# Substitutions in a nanobody against a DUF3601 domain-containing protein

The starting design is a 124-residue nanobody that sits with its CDR2 and CDR3 loops against the strands and adjoining loops of its target, a DUF3601 domain-containing protein. All structures and binding outcomes here come from computer modeling, not measurement.

Target sequence: MQQNNFNDIRIDTGKKIKKIFGNKIRGIEYYDVVEEAGHWSFKIGFFAYDYFYVVFTYELDIIGFSIEVGNGRLISVMNTHNCYSNTDMEAYIRRIVEELELRIPDKYLQTRGWL

Starting design: QVQLVESGGGLVQAGGSLTLSCVASGRTDSINVMGWFRQAPGKEREFVAAIMLIIGSTNYADSVKGRFTISRDDAKNTVYLQMNSLKPEETAVYYCAAKKGFHSSTDPEKYDYWGQGTQVTVSS

The predicted pose of the binder on its target:
């Protein structure tokens, strides 16, 4: 039962990322998956806008999006703490799209047809 | 098909330095990460360093941070591993590896292409 719920969260989150980001991302990979009693975590990594490597982290209902910078260091896209169980994931991911685009030069986005 | 050819291995005294090279050829537009693994006799292949080719971000094993540097030459499909302050326990065959995905994984099973390896021997 708990295994199915964890898999559903991981699969559903990946689908929403693909749906909302669309052609702005590629190379979706799941990693650091932990499925131990009382401890569920995973990461979803993807290359966004050919500009950022972005990592979604889920751990014990806590979620966040980050940008990977040198040596595997992660910097949060938003300065908020969210729980999966009380977050509208589609609205959240659309907000992440907006926040990432604010960090990319408009000319770059226009040249790629993403504005 | 991608081929990887390592060079630059050899014998060096403890505390010394060595630079390894890996040249990629073939369908190199299909790879996005290149890296280095090493295998000492009787041990499993272990992660050393990797670089994401498009953006240049790097990942290092904790045991080599601050001493080893991975870099790339964009014009030649080549990555380098500069190894400084070498220790005898770093004696191993060093393998270049490449993968199609973008995650600079530490898991050798995630890498799609491998070189034949180059021997590095660090004498005490």
């Amino acid at each position: 039962m708990q295994q199915n719920n964890f898999n559903d969260i991981r699969i559903d989150t990946g689908k929403k990322i693909k749906k909302i980001f669309g052609n702005k991302i590629r190379g979706i990979e799941y990693y650091d998956v932990v499925e131990e009693a009382g401890h569920w975590s995973f990461k979803i990594g993807f290359f966004a806008y050919d500009y950022f490597y972005v990592v979604f982290t889920y751990e014990l209902d806590i979620i966040g999006f980050s940008i990977e910078v040198g040596n595997g260091r992660l910097i949060s896209v938003m300065n908020t703490h969210n729980c999966y169980s009380n977050t509208d994931m589609e609205a959240y991911i659309r907000r992440i799209v907006e926040e990432l685009e604010l960090r990319i030069p408009d000319k770059y986005l226009q040249t790629r047809g993403w504005l | 098909q991608v081929q990887l050819v390592e060079s630059g291995g050899g014998l060096v005294q403890a505390g010394g330095s060595l630079t390894l090279s890996c040249v990629a050829s073939g369908r190199t537009d299909s790879i996005n990460v290149m890296g280095w693994f090493r295998q000492a006799p009787g041990k499993e292949r272990e992660f050393v360093a990797a670089i994401m080719l498009i953006i240049g971000s790097t990942n290092y094993a904790d045991s080599v941070k601050g001493r080893f540097t991975i870099s790339r030459d964009d014009a030649k499909n080549t990555v380098y591993l500069q190894m400084n302050s070498l220790k005898p326990e770093e004696t191993a065959v060093y393998y270049c590896a490449a993968k199609k995905g973008f995650h600079s994984s530490t898991d050798p099973e995630k890498y799609d292409y491998w070189g034949q390896g180059t021997q590095v021997t660090v004498s005490s």

Numbering is sequential along each chain, not an antibody scheme. In CDR2, Met52 rests against target Tyr53, Ile54 and Ile55 against target Phe47, and Thr58 forms a backbone hydrogen bond with target Asn71. In CDR3, Lys99 forms a salt bridge with target Glu29, while Phe102 and His103 lie alongside that residue.

Each trial alters the parent sequence, meaning the best design so far.

## Trial 1: Pro54, Pro58 and Asn103

Prolines in place of Ile54 and Thr58, with asparagine in place of His103, appear detrimental to predicted binding. The contacts do not explain why: position 54 still meets target Phe47, 58 still bonds to Asn71, and 103 retains Glu29 and Tyr31. The prolines may strain CDR2, but their effect is not isolated.

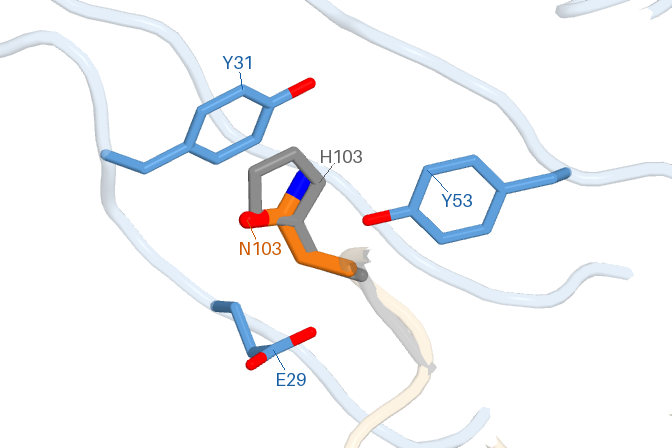
Asparagine in place of His103 near target Glu29, Tyr31 and Tyr53, with the old side chain gray, the new one orange and target residues blue. The close-ups each come from a single predicted structure, whose polar contacts are dashed; a bond that most other predictions lack is treated as absent in the text.

## Trial 2: Ile52, Met55 and Asn101

It would seem that isoleucine in place of Met52, methionine in place of Ile55 and asparagine in place of Gly101 leave predicted affinity lower. The variant cannot be placed reliably. The CDR2 substitutions reshape hydrophobic side chains touching target Tyr53 and Phe47, while Asn101 adds bulk in CDR3 beside target Glu29. Any could be responsible.

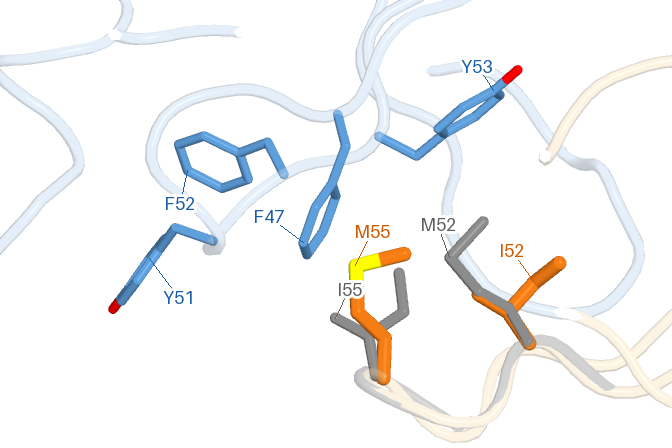
Met55 and Ile52, laid onto the parent's pose, with target Phe47, Tyr51, Phe52 and Tyr53.

## Trial 3: His102

Per the model, binding with histidine in place of Phe102 moves sharply downward, and no dependable pose emerges. The phenylalanine lies against target Arg26, Gly27, Phe47 and Tyr53, its backbone bonded to Glu29. Histidine keeps much of the bulk but is more polar, so it may give up hydrophobic contact without finding hydrogen-bond partners.

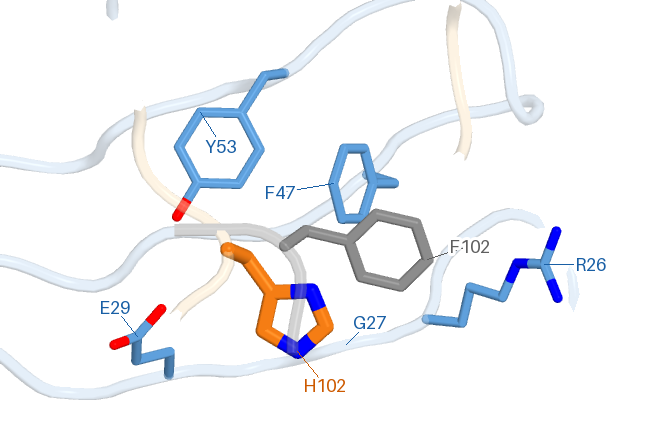
Histidine in place of Phe102, with target Arg26, Gly27, Glu29, Phe47 and Tyr53.

## Trial 4: Ser58, Leu59 and Leu104

In silico, serine in place of Thr58, with leucines in place of Asn59 and Ser104, improves affinity over the parent sequence. Ser58 keeps the backbone bond to target Asn71. Leu59 grazes Gly72 as well as Asn71, and Leu104 brushes target Glu68, where serine has no lasting contact. These light touches hardly explain the gain. All three substitutions carry forward.

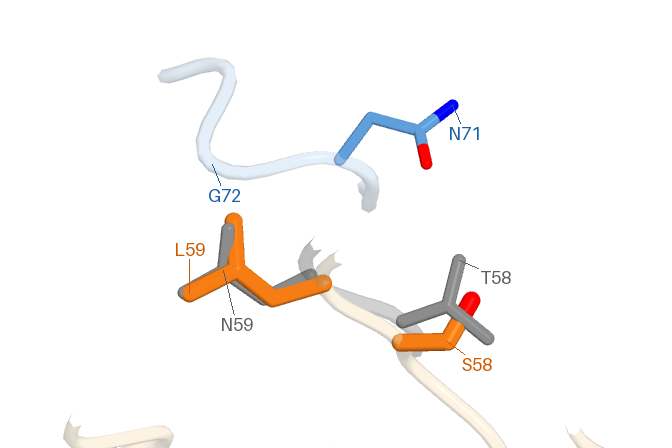
Serine in place of Thr58 and leucine in place of Asn59, beside target Asn71 and Gly72.

## Trial 5: Trp54, Asn55 and His99

Tryptophan in place of Ile54, asparagine in place of Ile55 and histidine in place of Lys99 appear strongly detrimental to predicted binding. The model settles on no clear pose. Both isoleucines touching target Phe47 are gone, one enlarged and one made polar, and a mostly neutral histidine is a poor partner for target Glu29. The causes cannot be separated.

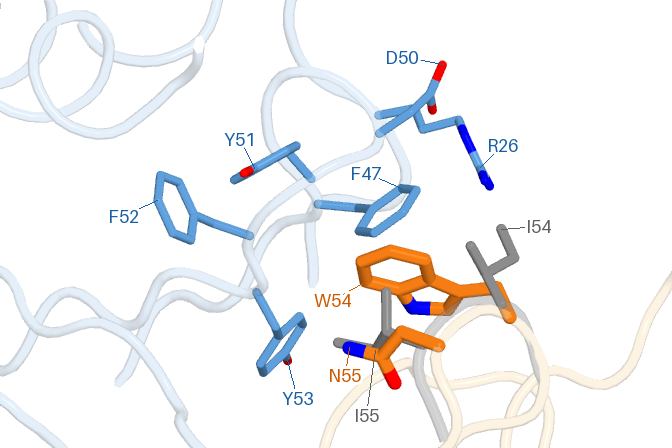
Trp54 and Asn55 with target Arg26, Phe47, Asp50, Tyr51, Phe52 and Tyr53.

## Trial 6: Ser102

It would seem that serine in place of Phe102 leaves predicted affinity much higher. Serine retains contact with target Gly27, Phe47 and Tyr53 and the backbone bond to Glu29. It adds hydrogen bonds to the backbone of Gly27 and Gly45, including a backbone-to-backbone bond with Gly27.

The pose shifts. In CDR1, Asp29 and Asn32 now bond to target Arg26, and Asn32 meets Phe47, while Ser58 loses its bond to Asn71. A small hydroxyl probably reaches backbone groups that a ring only covers. Ser102 joins the parent sequence.

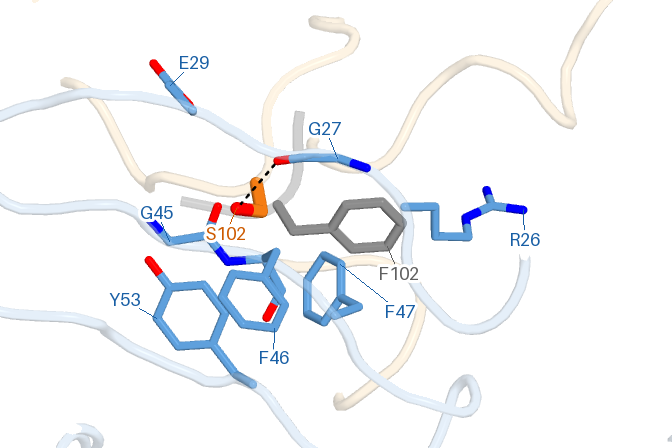
Serine in place of Phe102, with target Arg26, Gly27, Glu29, Gly45, Phe47 and Tyr53.

## Trial 7: Ile102

Per the model, binding with isoleucine in place of Ser102 moves steeply downward. Isoleucine touches target Gly27, Gly45, Phe46, Phe47 and Tyr53, but the hydrogen bonds to Gly27 and Gly45 vanish, as do the new CDR1 contacts. Hydrophobic contact apparently cannot make up for them.

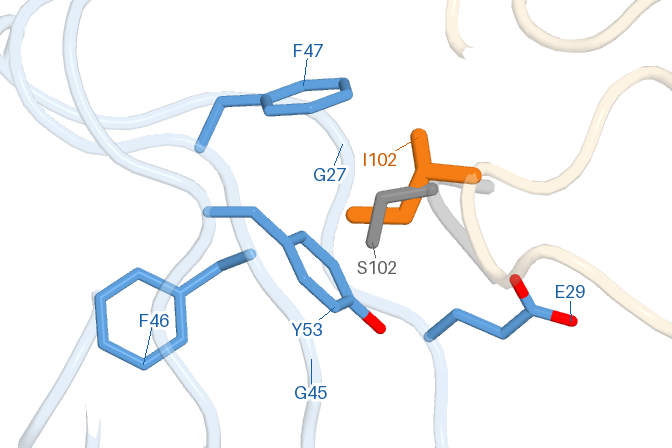
Isoleucine in place of Ser102, with target Gly27, Gly45, Phe46, Phe47 and Tyr53.

## Trial 8: Tyr29, Asn99 and Phe102

In silico, tyrosine in place of the binder's Asp29, asparagine in place of Lys99 and phenylalanine in place of Ser102 send affinity far below that of the parent sequence. The variant's placement is uncertain. It loses the charge pairing with target Glu29, reverses trial 6 and alters a residue bonded to target Arg26, so there are several plausible causes.

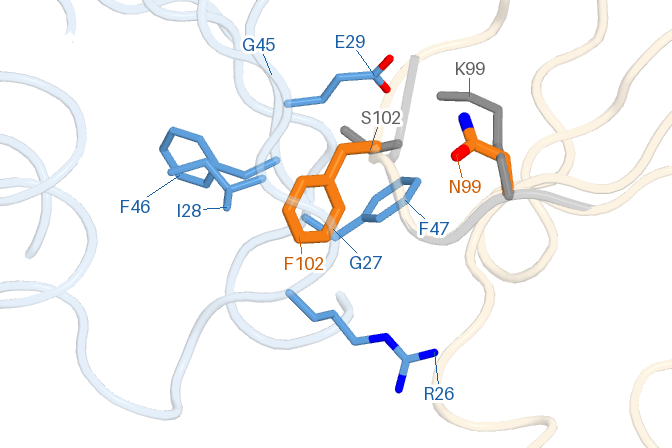
Phe102 and Asn99, laid onto the parent's pose, with target Arg26, Gly27, Glu29 and Phe47.

## Trial 9: Pro103

Proline in place of His103 appears highly detrimental to predicted binding. Contact with target Tyr31 survives, but the backbone bond to Glu29 does not, plausibly because proline has no amide hydrogen to donate. The Lys99 salt bridge and the CDR1 bonds to target Arg26 also go. New contacts from Ile55 and Leu59 do not compensate.

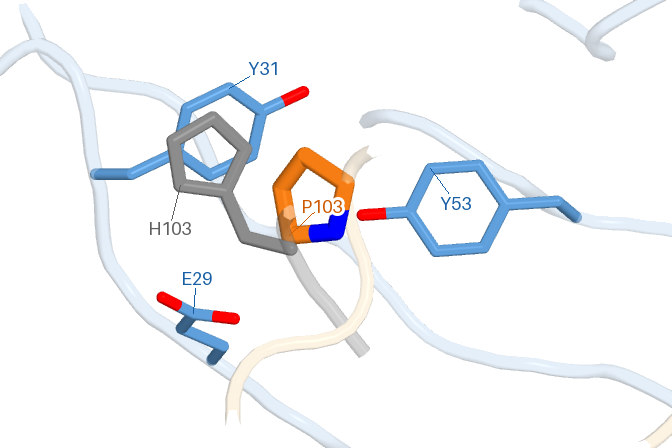
Proline in place of His103, with target Glu29, Tyr31 and Tyr53.

## Trial 10: Arg103

It would seem that arginine in place of His103 leaves predicted affinity lower. Arginine keeps the backbone bond to target Glu29 and the contact with Tyr31, and adds a salt bridge to Asp32, though it no longer nestles against Glu29. The new ion pair may not repay the cost of immobilizing a long, flexible side chain.

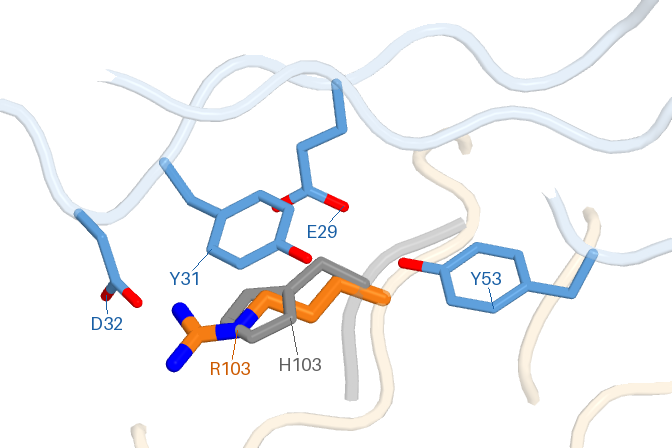
Arginine in place of His103, with target Glu29, Tyr31, Asp32 and Tyr53.

## Trial 11: Val57

Per the model, binding with valine in place of Ser57 moves upward. This CDR2 position trades a hydrogen bond to target Glu68 for glancing contact with Glu68, Val69 and Gly70. Ile55 gains target Tyr51 and Phe52, and Ser58 recovers its bond to Asn71. The CDR1 bonds to target Arg26 and Ser102's backbone-to-backbone bond with Gly27 are lost. The benefit likely comes from better seating of CDR2, and Val57 carries forward.

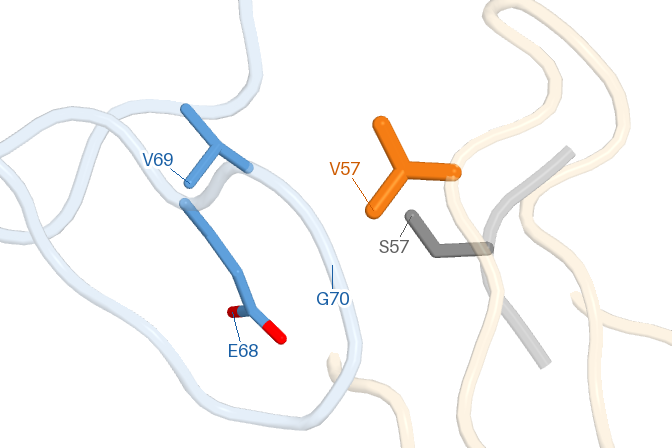
Valine in place of Ser57, beside target Glu68, Val69 and Gly70.

## Trial 12: Glu55, Met59 and Leu101

In silico, affinity declines greatly relative to the parent sequence with glutamate in place of Ile55, methionine in place of Leu59 and leucine in place of Gly101. No trustworthy pose results. Ile55 lies among target Phe47, Tyr51, Phe52 and Tyr53, an unpromising setting for a charge. However, the substitutions beside target Asn71 (position 59) and Glu29 (position 101) may matter too.

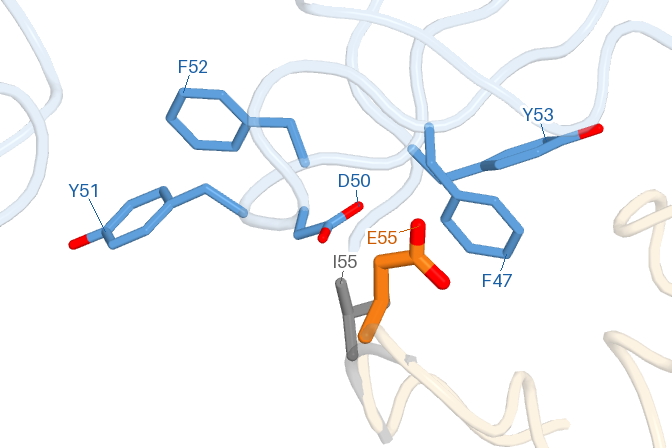
Glutamate in place of Ile55, laid onto the parent's pose, with target Phe47, Asp50, Tyr51, Phe52 and Tyr53.

## Trial 13: Glu57

Glutamate in place of Val57 appears detrimental to predicted binding. It touches target Gly70 and bonds to the Asn71 backbone, but brings a negative charge close to Glu68. CDR1 bonds to target Arg26 again, while Ile55 loses Tyr51, Phe52 and Tyr53. Repulsion may be unseating CDR2 from this aromatic patch.

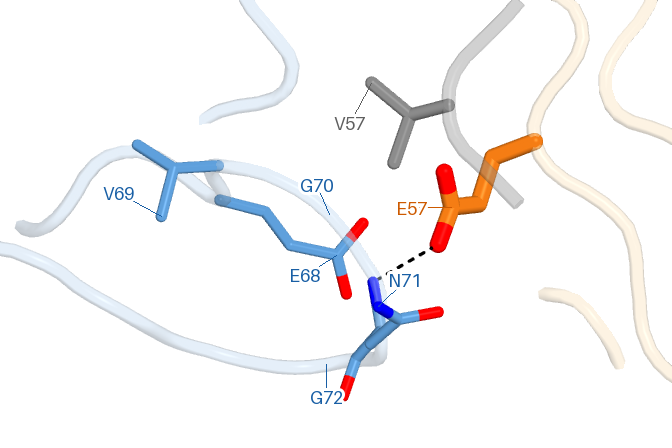
Glutamate in place of Val57, with target Glu68, Gly70 and Asn71.

## Trial 14: Ile102

It would seem that isoleucine in place of Ser102, now alongside Val57, leaves predicted affinity far lower. In this parent sequence, serine hydrogen-bonds to target Tyr53 and the Gly27 backbone. Isoleucine adds contact with Phe46 but forfeits those bonds, and His103 loses its backbone bond to Tyr53. The missing hydroxyl is a likely cause.

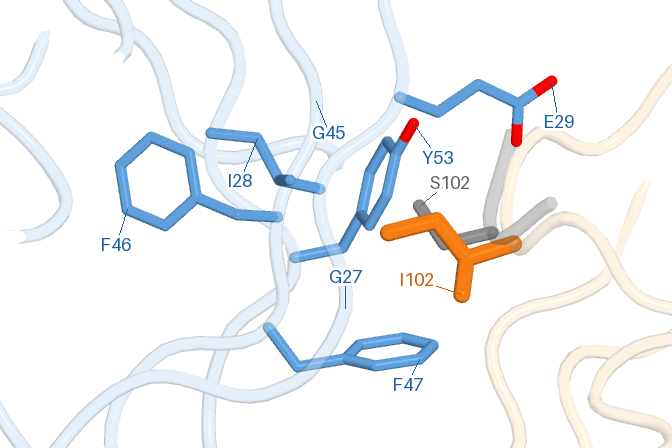
Isoleucine in place of Ser102, with target Gly27, Glu29, Phe46, Phe47 and Tyr53.

## Trial 15: Met102

Per the model, binding with methionine in place of Ser102 moves a long way downward. Methionine reaches target Arg26 but lacks serine's bonds to Gly27 and Tyr53. Asn32 also loses target Phe47, and Ile54 loses Arg26 and Asp50. Even a flexible, unbranched side chain seems to displace the neighboring loops.

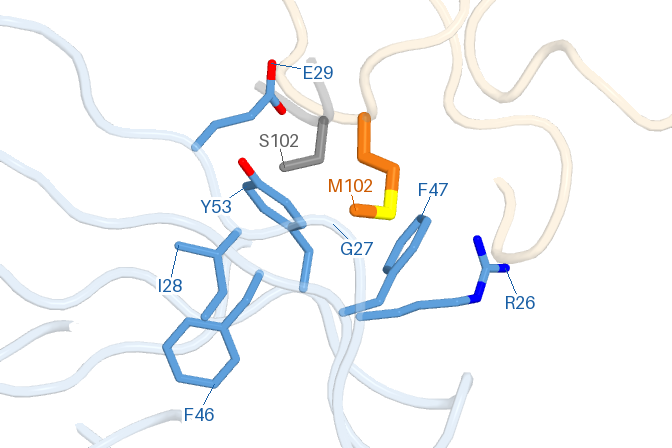
Methionine in place of Ser102, with target Arg26, Gly27, Phe47 and Tyr53.

## Trial 16: Leu101

In silico, leucine in place of Gly101 takes affinity far below that of the parent sequence. Leucine presses against target Glu29, which glycine only skims, but Asn32 and Met52 lose target Phe47 and Ile54 loses Asp50. CDR3 may need glycine's small size or backbone freedom here. This substitution alone could account for the drop in trial 12.

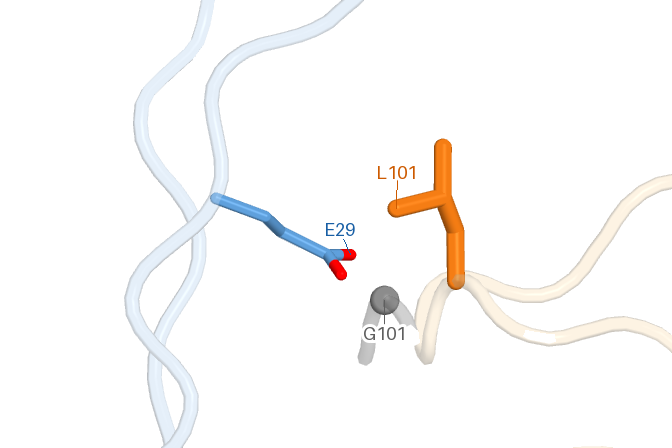
Leucine in place of Gly101, beside target Glu29.

## Trial 17: Phe102

Phenylalanine in place of Ser102 appears detrimental to predicted binding, though less so than isoleucine or methionine. The ring covers target Arg26, Gly27, Phe47 and Tyr53 without serine's bonds to Gly27 and Tyr53. Asn32 and Met52 lose target Phe47, and Ile54 loses Arg26. Aromatic contact may offset part of the cost.

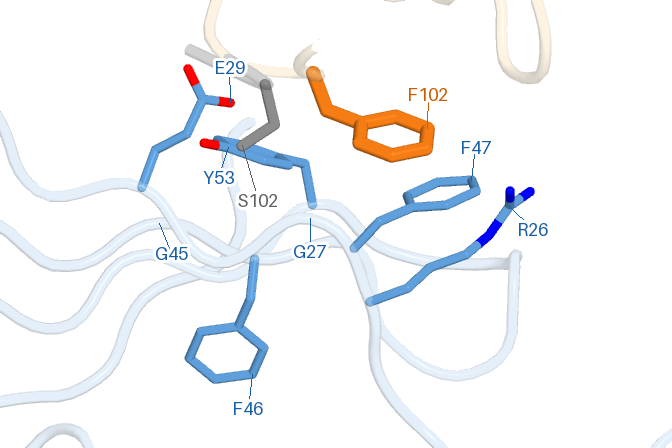
Phenylalanine in place of Ser102, with target Arg26, Gly27, Phe47 and Tyr53.

## The final design

The best design comes from trial 11 and carries Val57, Ser58, Leu59, Ser102 and Leu104. It is predicted to bind far better than the starting design, and its interface is modeled with confidence.

Final sequence: QVQLVESGGGLVQAGGSLTLSCVASGRTDSINVMGWFRQAPGKEREFVAAIMLIIGVSLYADSVKGRFTISRDDAKNTVYLQMNSLKPEETAVYYCAAKKGSHLSTDPEKYDYWGQGTQVTVSS

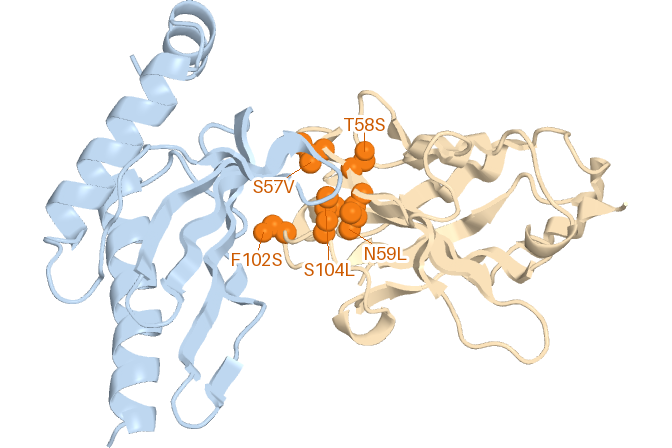
The final complex, with the target pale blue, the binder pale orange and side chains that differ from the start as orange spheres.

## What this target wants from a binder

In CDR3, the predictions favor a small hydroxyl side chain at 102, where serine bonds to target Gly27 and Tyr53. They also favor glycine at 101 and histidine at 103, with the backbone of 102 and 103 bonded to target Glu29. Lys99 supplies a positive partner for Glu29, though it is never tested alone.

In CDR2, hydrophobic Met52, Ile54 and Ile55 cover the aromatic patch around target Phe47 and Tyr53, helped by Asn32 from CDR1. Compact, uncharged valine suits 57, while Ser58, Leu59 and framework Tyr60 hold target Asn71. Evidence for 52, 54, 55, 58, 59 and 104 comes only from combined substitutions.

The predictions disfavor larger side chains at 101 or 102, proline or arginine at 103, and a negative charge at 57 beside target Glu68. They repeatedly count against a local contact gained while neighboring loops lose theirs.